Q: The target is the putative ring-cleaving dioxygenase MhqA, or possibly one domain of it: MNDLANHPVKLGGVHHAAYRCRDAKETVEWYQRVLGMDYTSAFSEDHVPSTGEYDPYMHVFLDAGNGNILAFFELPNQKDMGRDENTPKWVQHLAFRVASEEELLAAKEHVEGLGIDVLGPTHHGIFKSIYFFDPNGHRVELAADIGTDEQYAELKRVAMPMLDEWSETKKAPRHADWLHEIARKEHNL

The starting binder is a nanobody: QVQLQESGGGLVQAGGSLRLSCAASEHSIIFVTVGWFRQAPGKEREFVAAIYLGVGRTYYADSVKGRFTISRDNAKRTQYLQMSSLKPEDTAVYYCAASEIAYDIDDLSRADYWGQGTQVTVSS

Predicted complex (target, then binder):
Amino acid sequence: MNDLANHPVKLGGVHHAAYRCRDAKETVEWYQRVLGMDYTSAFSEDHVPSTGEYDPYMHVFLDAGNGNILAFFELPNQKDMGRDENTPKWVQHLAFRVASEEELLAAKEHVEGLGIDVLGPTHHGIFKSIYFFDPNGHRVELAADIGTDEQYAELKRVAMPMLDEWSETKKAPRHADWLHEIARKEHNL
Amino acid sequence: QVQLQESGGGLVQAGGSLRLSCAASEHSIIFVTVGWFRQAPGKEREFVAAIYLGVGRTYYADSVKGRFTISRDNAKRTQYLQMSSLKPEDTAVYYCAASEIAYDIDDLSRADYWGQGTQVTVSS
């Protein structure tokens, strides 16, 4: 493995993540109401800068906390948003951190109070999560860390063995089975 | 597997009312759009009503606007179709449908979750 401390690319974090939306105003208002995100800016053009083609777009930006930005494109002249039949619906999602289990449960109550189905809390061993969908069908997760520094350090230590064994076998490596035991124990309590 | 179950169908006189209910067998799936379709004998299944959860927007087929109301008890995760001023042409098997994806109304016909149907018969 190369020495990452000397890597020539120096990342400062995630600037933004961008997704497609069906309606920019509906999406902005939903994230403001449901998740308290501040709507900060918008850009729009009738022509796509990279190709020069006429294809009007609206590009909206929302503050997702701690300098993170969630952004959307509305593309009214494109075919409607479809679904990816080759990827299970639980795979692609975006997860936002909340500070505690108490805040996670308060968020669940708030989101359900708005008439949104919520799955969870789900225990993942070192964090708990709730899941729901936005009006575009994007899967949203809120996650509260509950793991110790020692647990996170152990996960880092075994991460490469997990990846190497998976790459060779396509079967679940067992270097982190203690996570499953924690999650099962909490469910039974 | 999650299954949808309708109830509330039956025989009613023209001008009468019925309320259909639809519930999921369990709550392991989260839905974004729920709705109702119907199919009369010899005809294609047609859209009746839908509600987009969270935004609360409702949609109705022109043939039922003003007479039918879709609603949802979010705590029970149960959708309802309140049918009023029923006409003989409303006679059909009514199906509830649910989707994890926010499609256009026409695309709700491609939902992955359907009930088995409940018969509504409106006598003249």

Where do they meet?

A: The nanobody's CDR1 lies against the target's D117–L119 loop and Y131–F133 strand. CDR2 reaches E26, R33, G115 and P135, while CDR3 meets R22, R83 and K89. Numbering is sequential along each chain. All structures and binding effects here are computed, not measured, and may be mistaken.

Q: The first round is G54S in CDR2, where the binder's glycine makes backbone hydrogen bonds with the target's R33 and G115. What happens?

A: The variant is expected to be a stronger binder and becomes the working design. S54 trades those bonds for a backbone hydrogen bond to the target's W30 and packs against P135. A small side chain may seat this loop better than none.

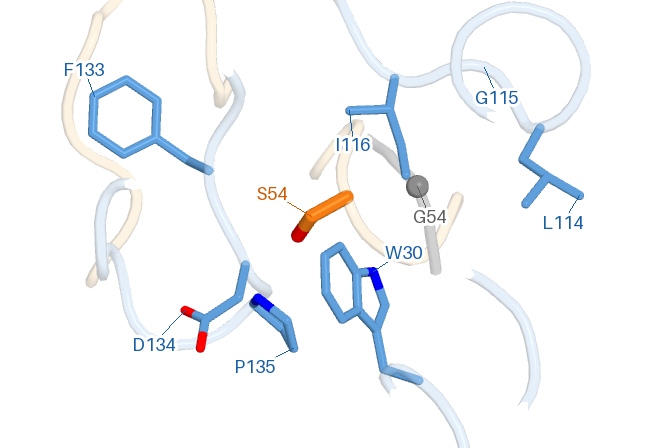
G54S, with the old side chain gray, the new one orange and target residues, including W30 and P135, blue. Here and below, any dashes link polar atoms that lie close in one sampled model; the text counts only contacts that most of the models share.

Q: What about V32I in CDR1, whose valine rests on the target's F133?

A: It is predicted to be tolerated, without gain, so valine stays. Isoleucine meets the same ring, and its extra carbon apparently adds little.

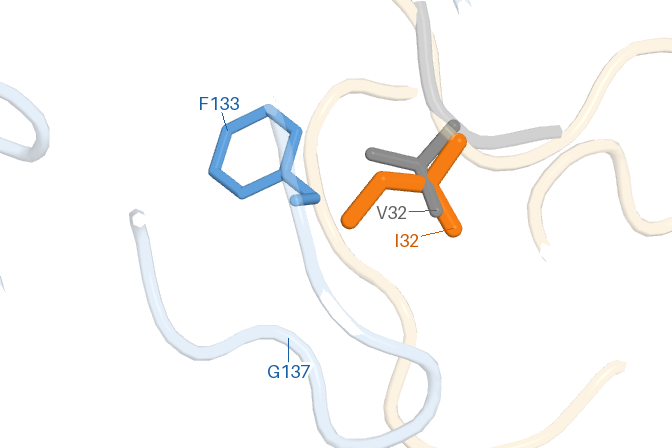
V32I beside the target's F133 and G137.

Q: Next is S54L/V55Y. The binder's S54 touches the target's W30 and P135, and V55 packs against E26 and P135.

A: The pair is predicted to be severely damaging and is dropped. No reliable binding pose emerges. Larger side chains may crowd the surface around P135, though neither change can be blamed individually.

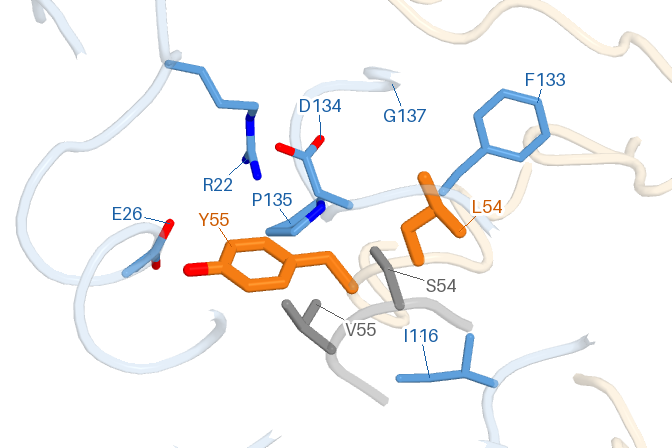
S54L/V55Y near the target's E26 and P135.

Q: And S28G/V32S in CDR1? S28 only grazes the target's L119, while V32 sits on F133.

A: Predicted binding is about unchanged, and the working design stands. G28 still grazes L119 and S32 still meets F133, suggesting that position 32 need not be hydrophobic.

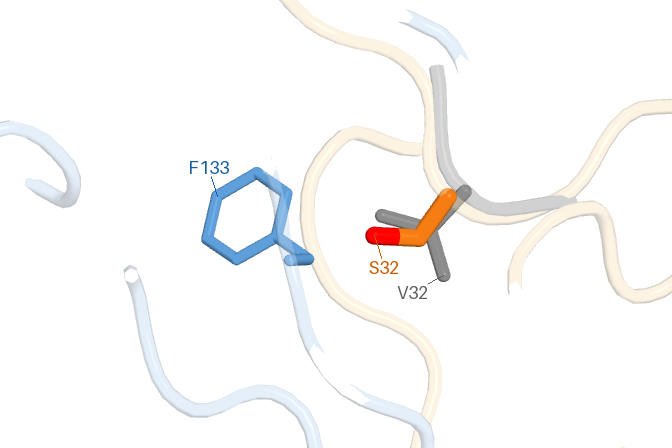
V32S beside the target's F133.

Q: The binder's I30 packs against the target's D117, V118, L119, F132 and F133. How does I30L fare?

A: It is expected to hurt badly, so isoleucine remains. The model finds no convincing pose. Leucine is the same size but branches farther from the backbone, so this largely hydrophobic patch probably selects for shape.

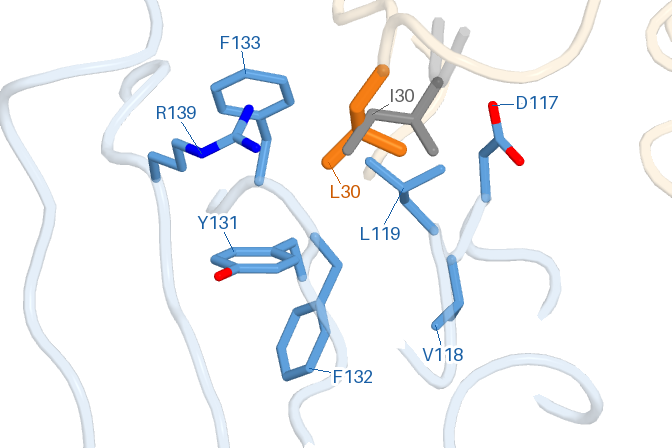
I30L among the target's L119, F132 and F133.

Q: L53D alters a CDR2 leucine that just brushes the target's G115, I116 and D117. What follows?

A: A much weaker binder is expected, and the change is set aside. There is no dependable pose to inspect. A carboxylate near the target's D117 might be repelled, or the leucine might support its own loop.

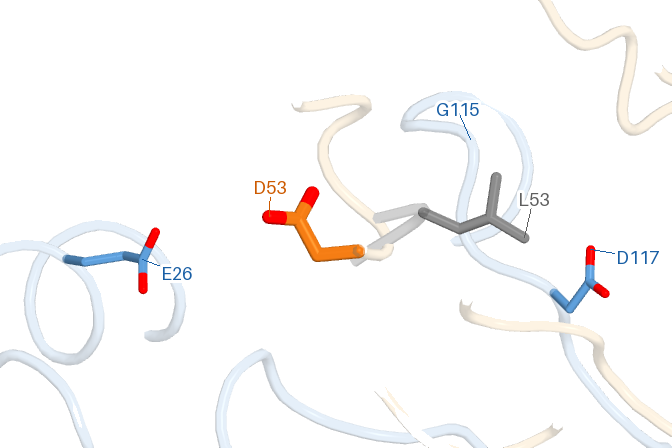
L53D laid onto the earlier design's pose, near the target's E26, G115 and D117.

Q: What of I30T, replacing that isoleucine between the target's D117–L119 loop and F132 and F133?

A: This is predicted to be highly damaging and is not kept. Again no pose can be trusted. Threonine branches like isoleucine but is shorter and polar, which probably suits the patch poorly.

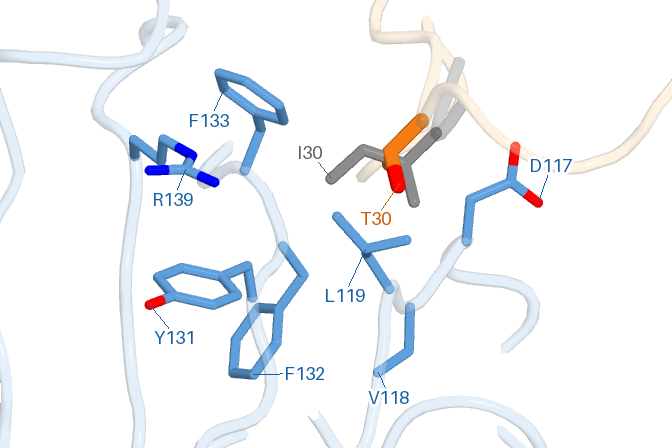
I30T among the target's L119, F132 and F133.

Q: Now I29V/I101T. In CDR1, I29 has no consistent target contact; in CDR3, I101 packs against the target's K89.

A: Together they are expected to help greatly, and both enter the working design. V29 brushes D117, and T101 still meets K89. The binder's H27 now hydrogen-bonds to the target's V118 backbone and packs on L119, while I30 gains Y131; I30 and R77 lose their V118 contacts. CDR1 may have settled into a better fit, but the credit cannot be divided between the changes.

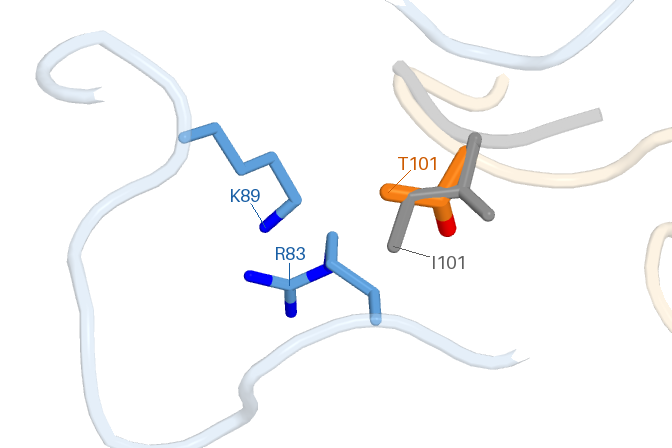
I101T beside the target's R83 and K89.

Q: S28R/I30V follows. The binder's S28 skims the target's L119, and I30 contacts D117, L119, Y131, F132 and F133.

A: The variant is expected to be a far weaker binder and is discarded. R28 merely skims L119 too, while V30 loses Y131 and F132. The shorter valine plausibly underfills the patch, consistent with the other changes at 30, although arginine may contribute.

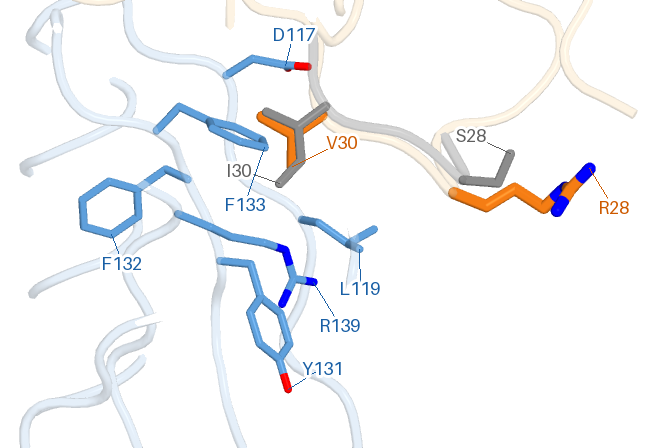
S28R/I30V near the target's L119, Y131, F132 and F133.

Q: How about E100D in CDR3, where glutamate packs against the target's K89?

A: It is expected to hurt, so glutamate stays. D100 forms a salt bridge with K89, but the binder's H27 loses L119, N74 loses its bond to the E112 backbone, and Y103 swaps G137 for R83. The shorter side chain may gain its charge pair by shifting the rest of the interface.

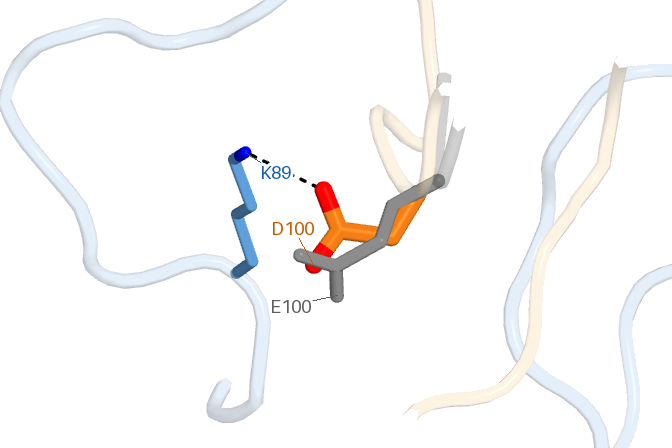
E100D beside the target's K89.

Q: Y52E replaces a CDR2 tyrosine that has no lasting contact with the target. What is the result?

A: It is predicted to be advantageous and joins the working design. E52 makes no lasting contact either, so the contacts leave this gain unexplained.

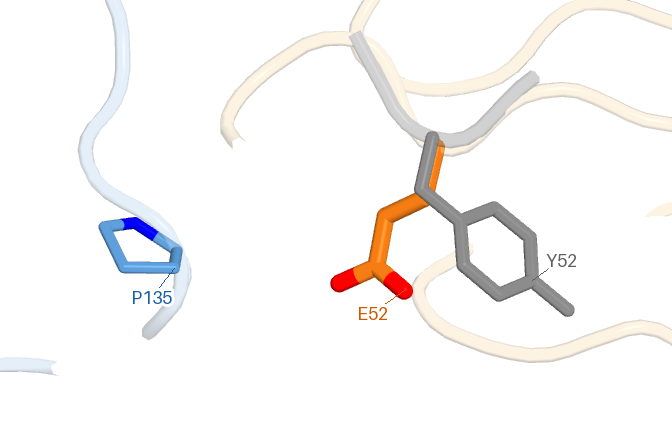
Y52E near the target's P135.

Q: And V32I/T33Q in CDR1? V32 leans on the target's F133, while T33 has no regular partner.

A: The pair is predicted to be tolerated but no better, and is left out. I32 keeps F133, Q33 finds no partner, and the binder's H27 loses a hydrogen bond to the target's D117. Neither larger side chain seems to add anything useful.

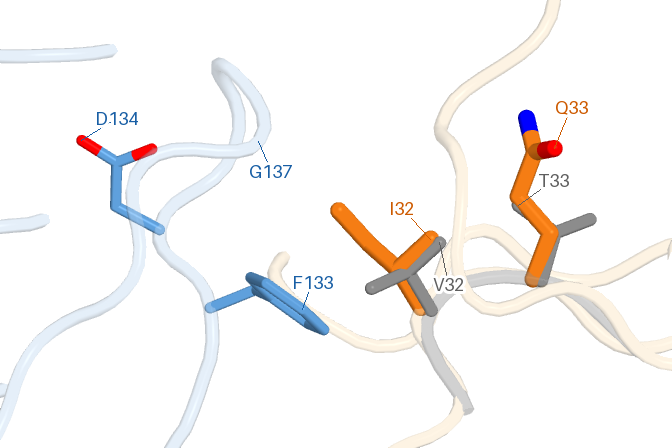
V32I/T33Q near the target's F133, D134 and G137.

Q: What does A102L do in CDR3, where alanine makes no steady contact?

A: The prediction hardly moves, so alanine is retained. L102 packs against the target's N136 and G137, but the binder's Y103 loses R22, perhaps cancelling the benefit.

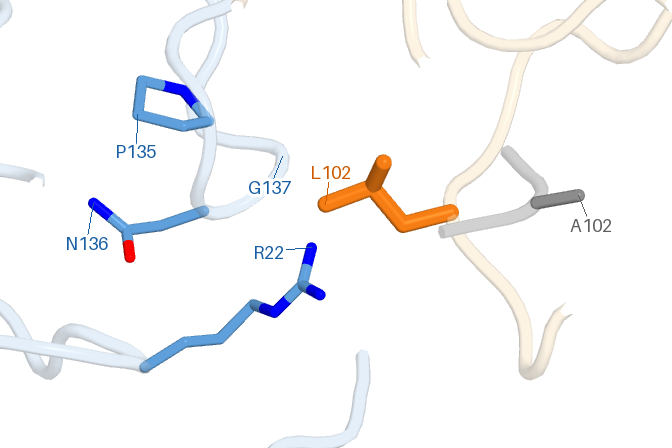
A102L near the target's R22, N136 and G137.

Q: Consider V32I/S54G. The binder's V32 touches the target's F133, and S54 engages W30 and P135.

A: This is expected to hurt substantially and is not adopted. I32 keeps F133, while G54 returns to its backbone bonds with R33 and G115. Since V32I was neutral earlier, losing serine is the likelier cause.

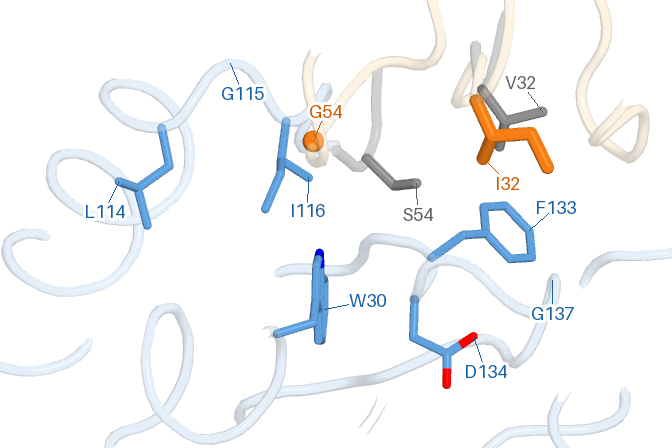
V32I/S54G near the target's W30, G115 and F133.

Q: L108F changes a CDR3 leucine with no consistent hold on the target. How does it do?

A: It is predicted to be tolerated, with no advantage, and leucine stays. F108 also has no steady contact, probably lying too far away, though the binder's Y103 loses the target's R22.

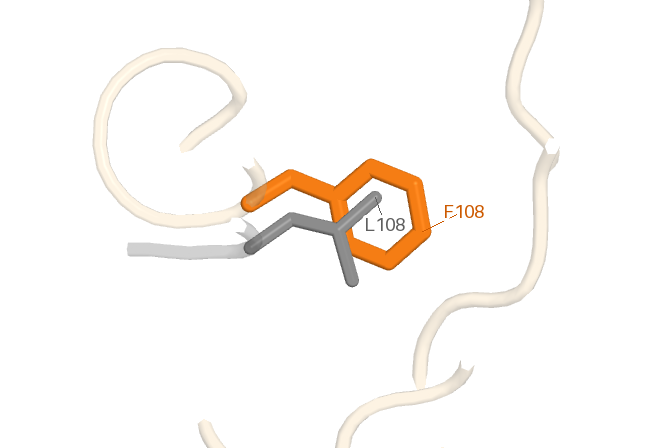
L108F, with no target residue close enough to be drawn.

Q: Which design is best overall?

A: The one carrying I29V/Y52E/G54S/I101T: QVQLQESGGGLVQAGGSLRLSCAASEHSVIFVTVGWFRQAPGKEREFVAAIELSVGRTYYADSVKGRFTISRDNAKRTQYLQMSSLKPEDTAVYYCAASETAYDIDDLSRADYWGQGTQVTVSS

It is expected to be a much stronger binder than the starting nanobody, with moderate confidence in the modelled interface.

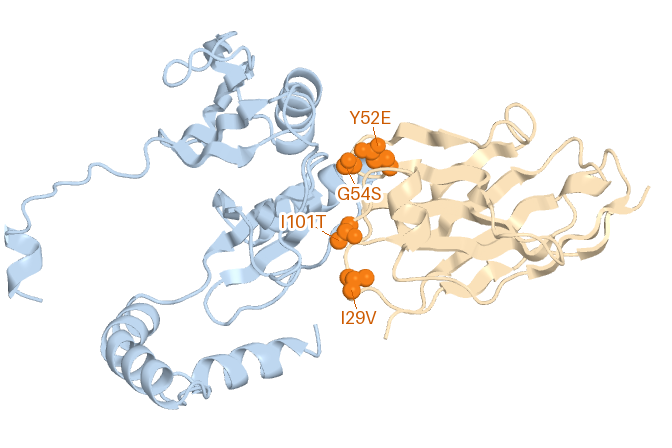
The final complex, with the target pale blue, the binder pale orange and side chains differing from the start as orange spheres.

Q: What does this target want from a binder?

A: The predictions favor isoleucine at binder position 30, filling the patch around the target's L119 and Y131–F133, and a small serine at 54 against W30 and P135. The binder's H27, F31 backbone and R77 bond to the target's D117, V55 and R57 meet E26, and E100 and T101 lie on K89. Glutamate is favored at 52 for unclear reasons, and V29 and T101 are supported only as a pair. Positions 32, 102 and 108 accept the substitutions tried.

The predictions argue against reshaping or shortening I30, aspartate at 53 or 100, glycine at 54, and enlarging 54 and 55 together.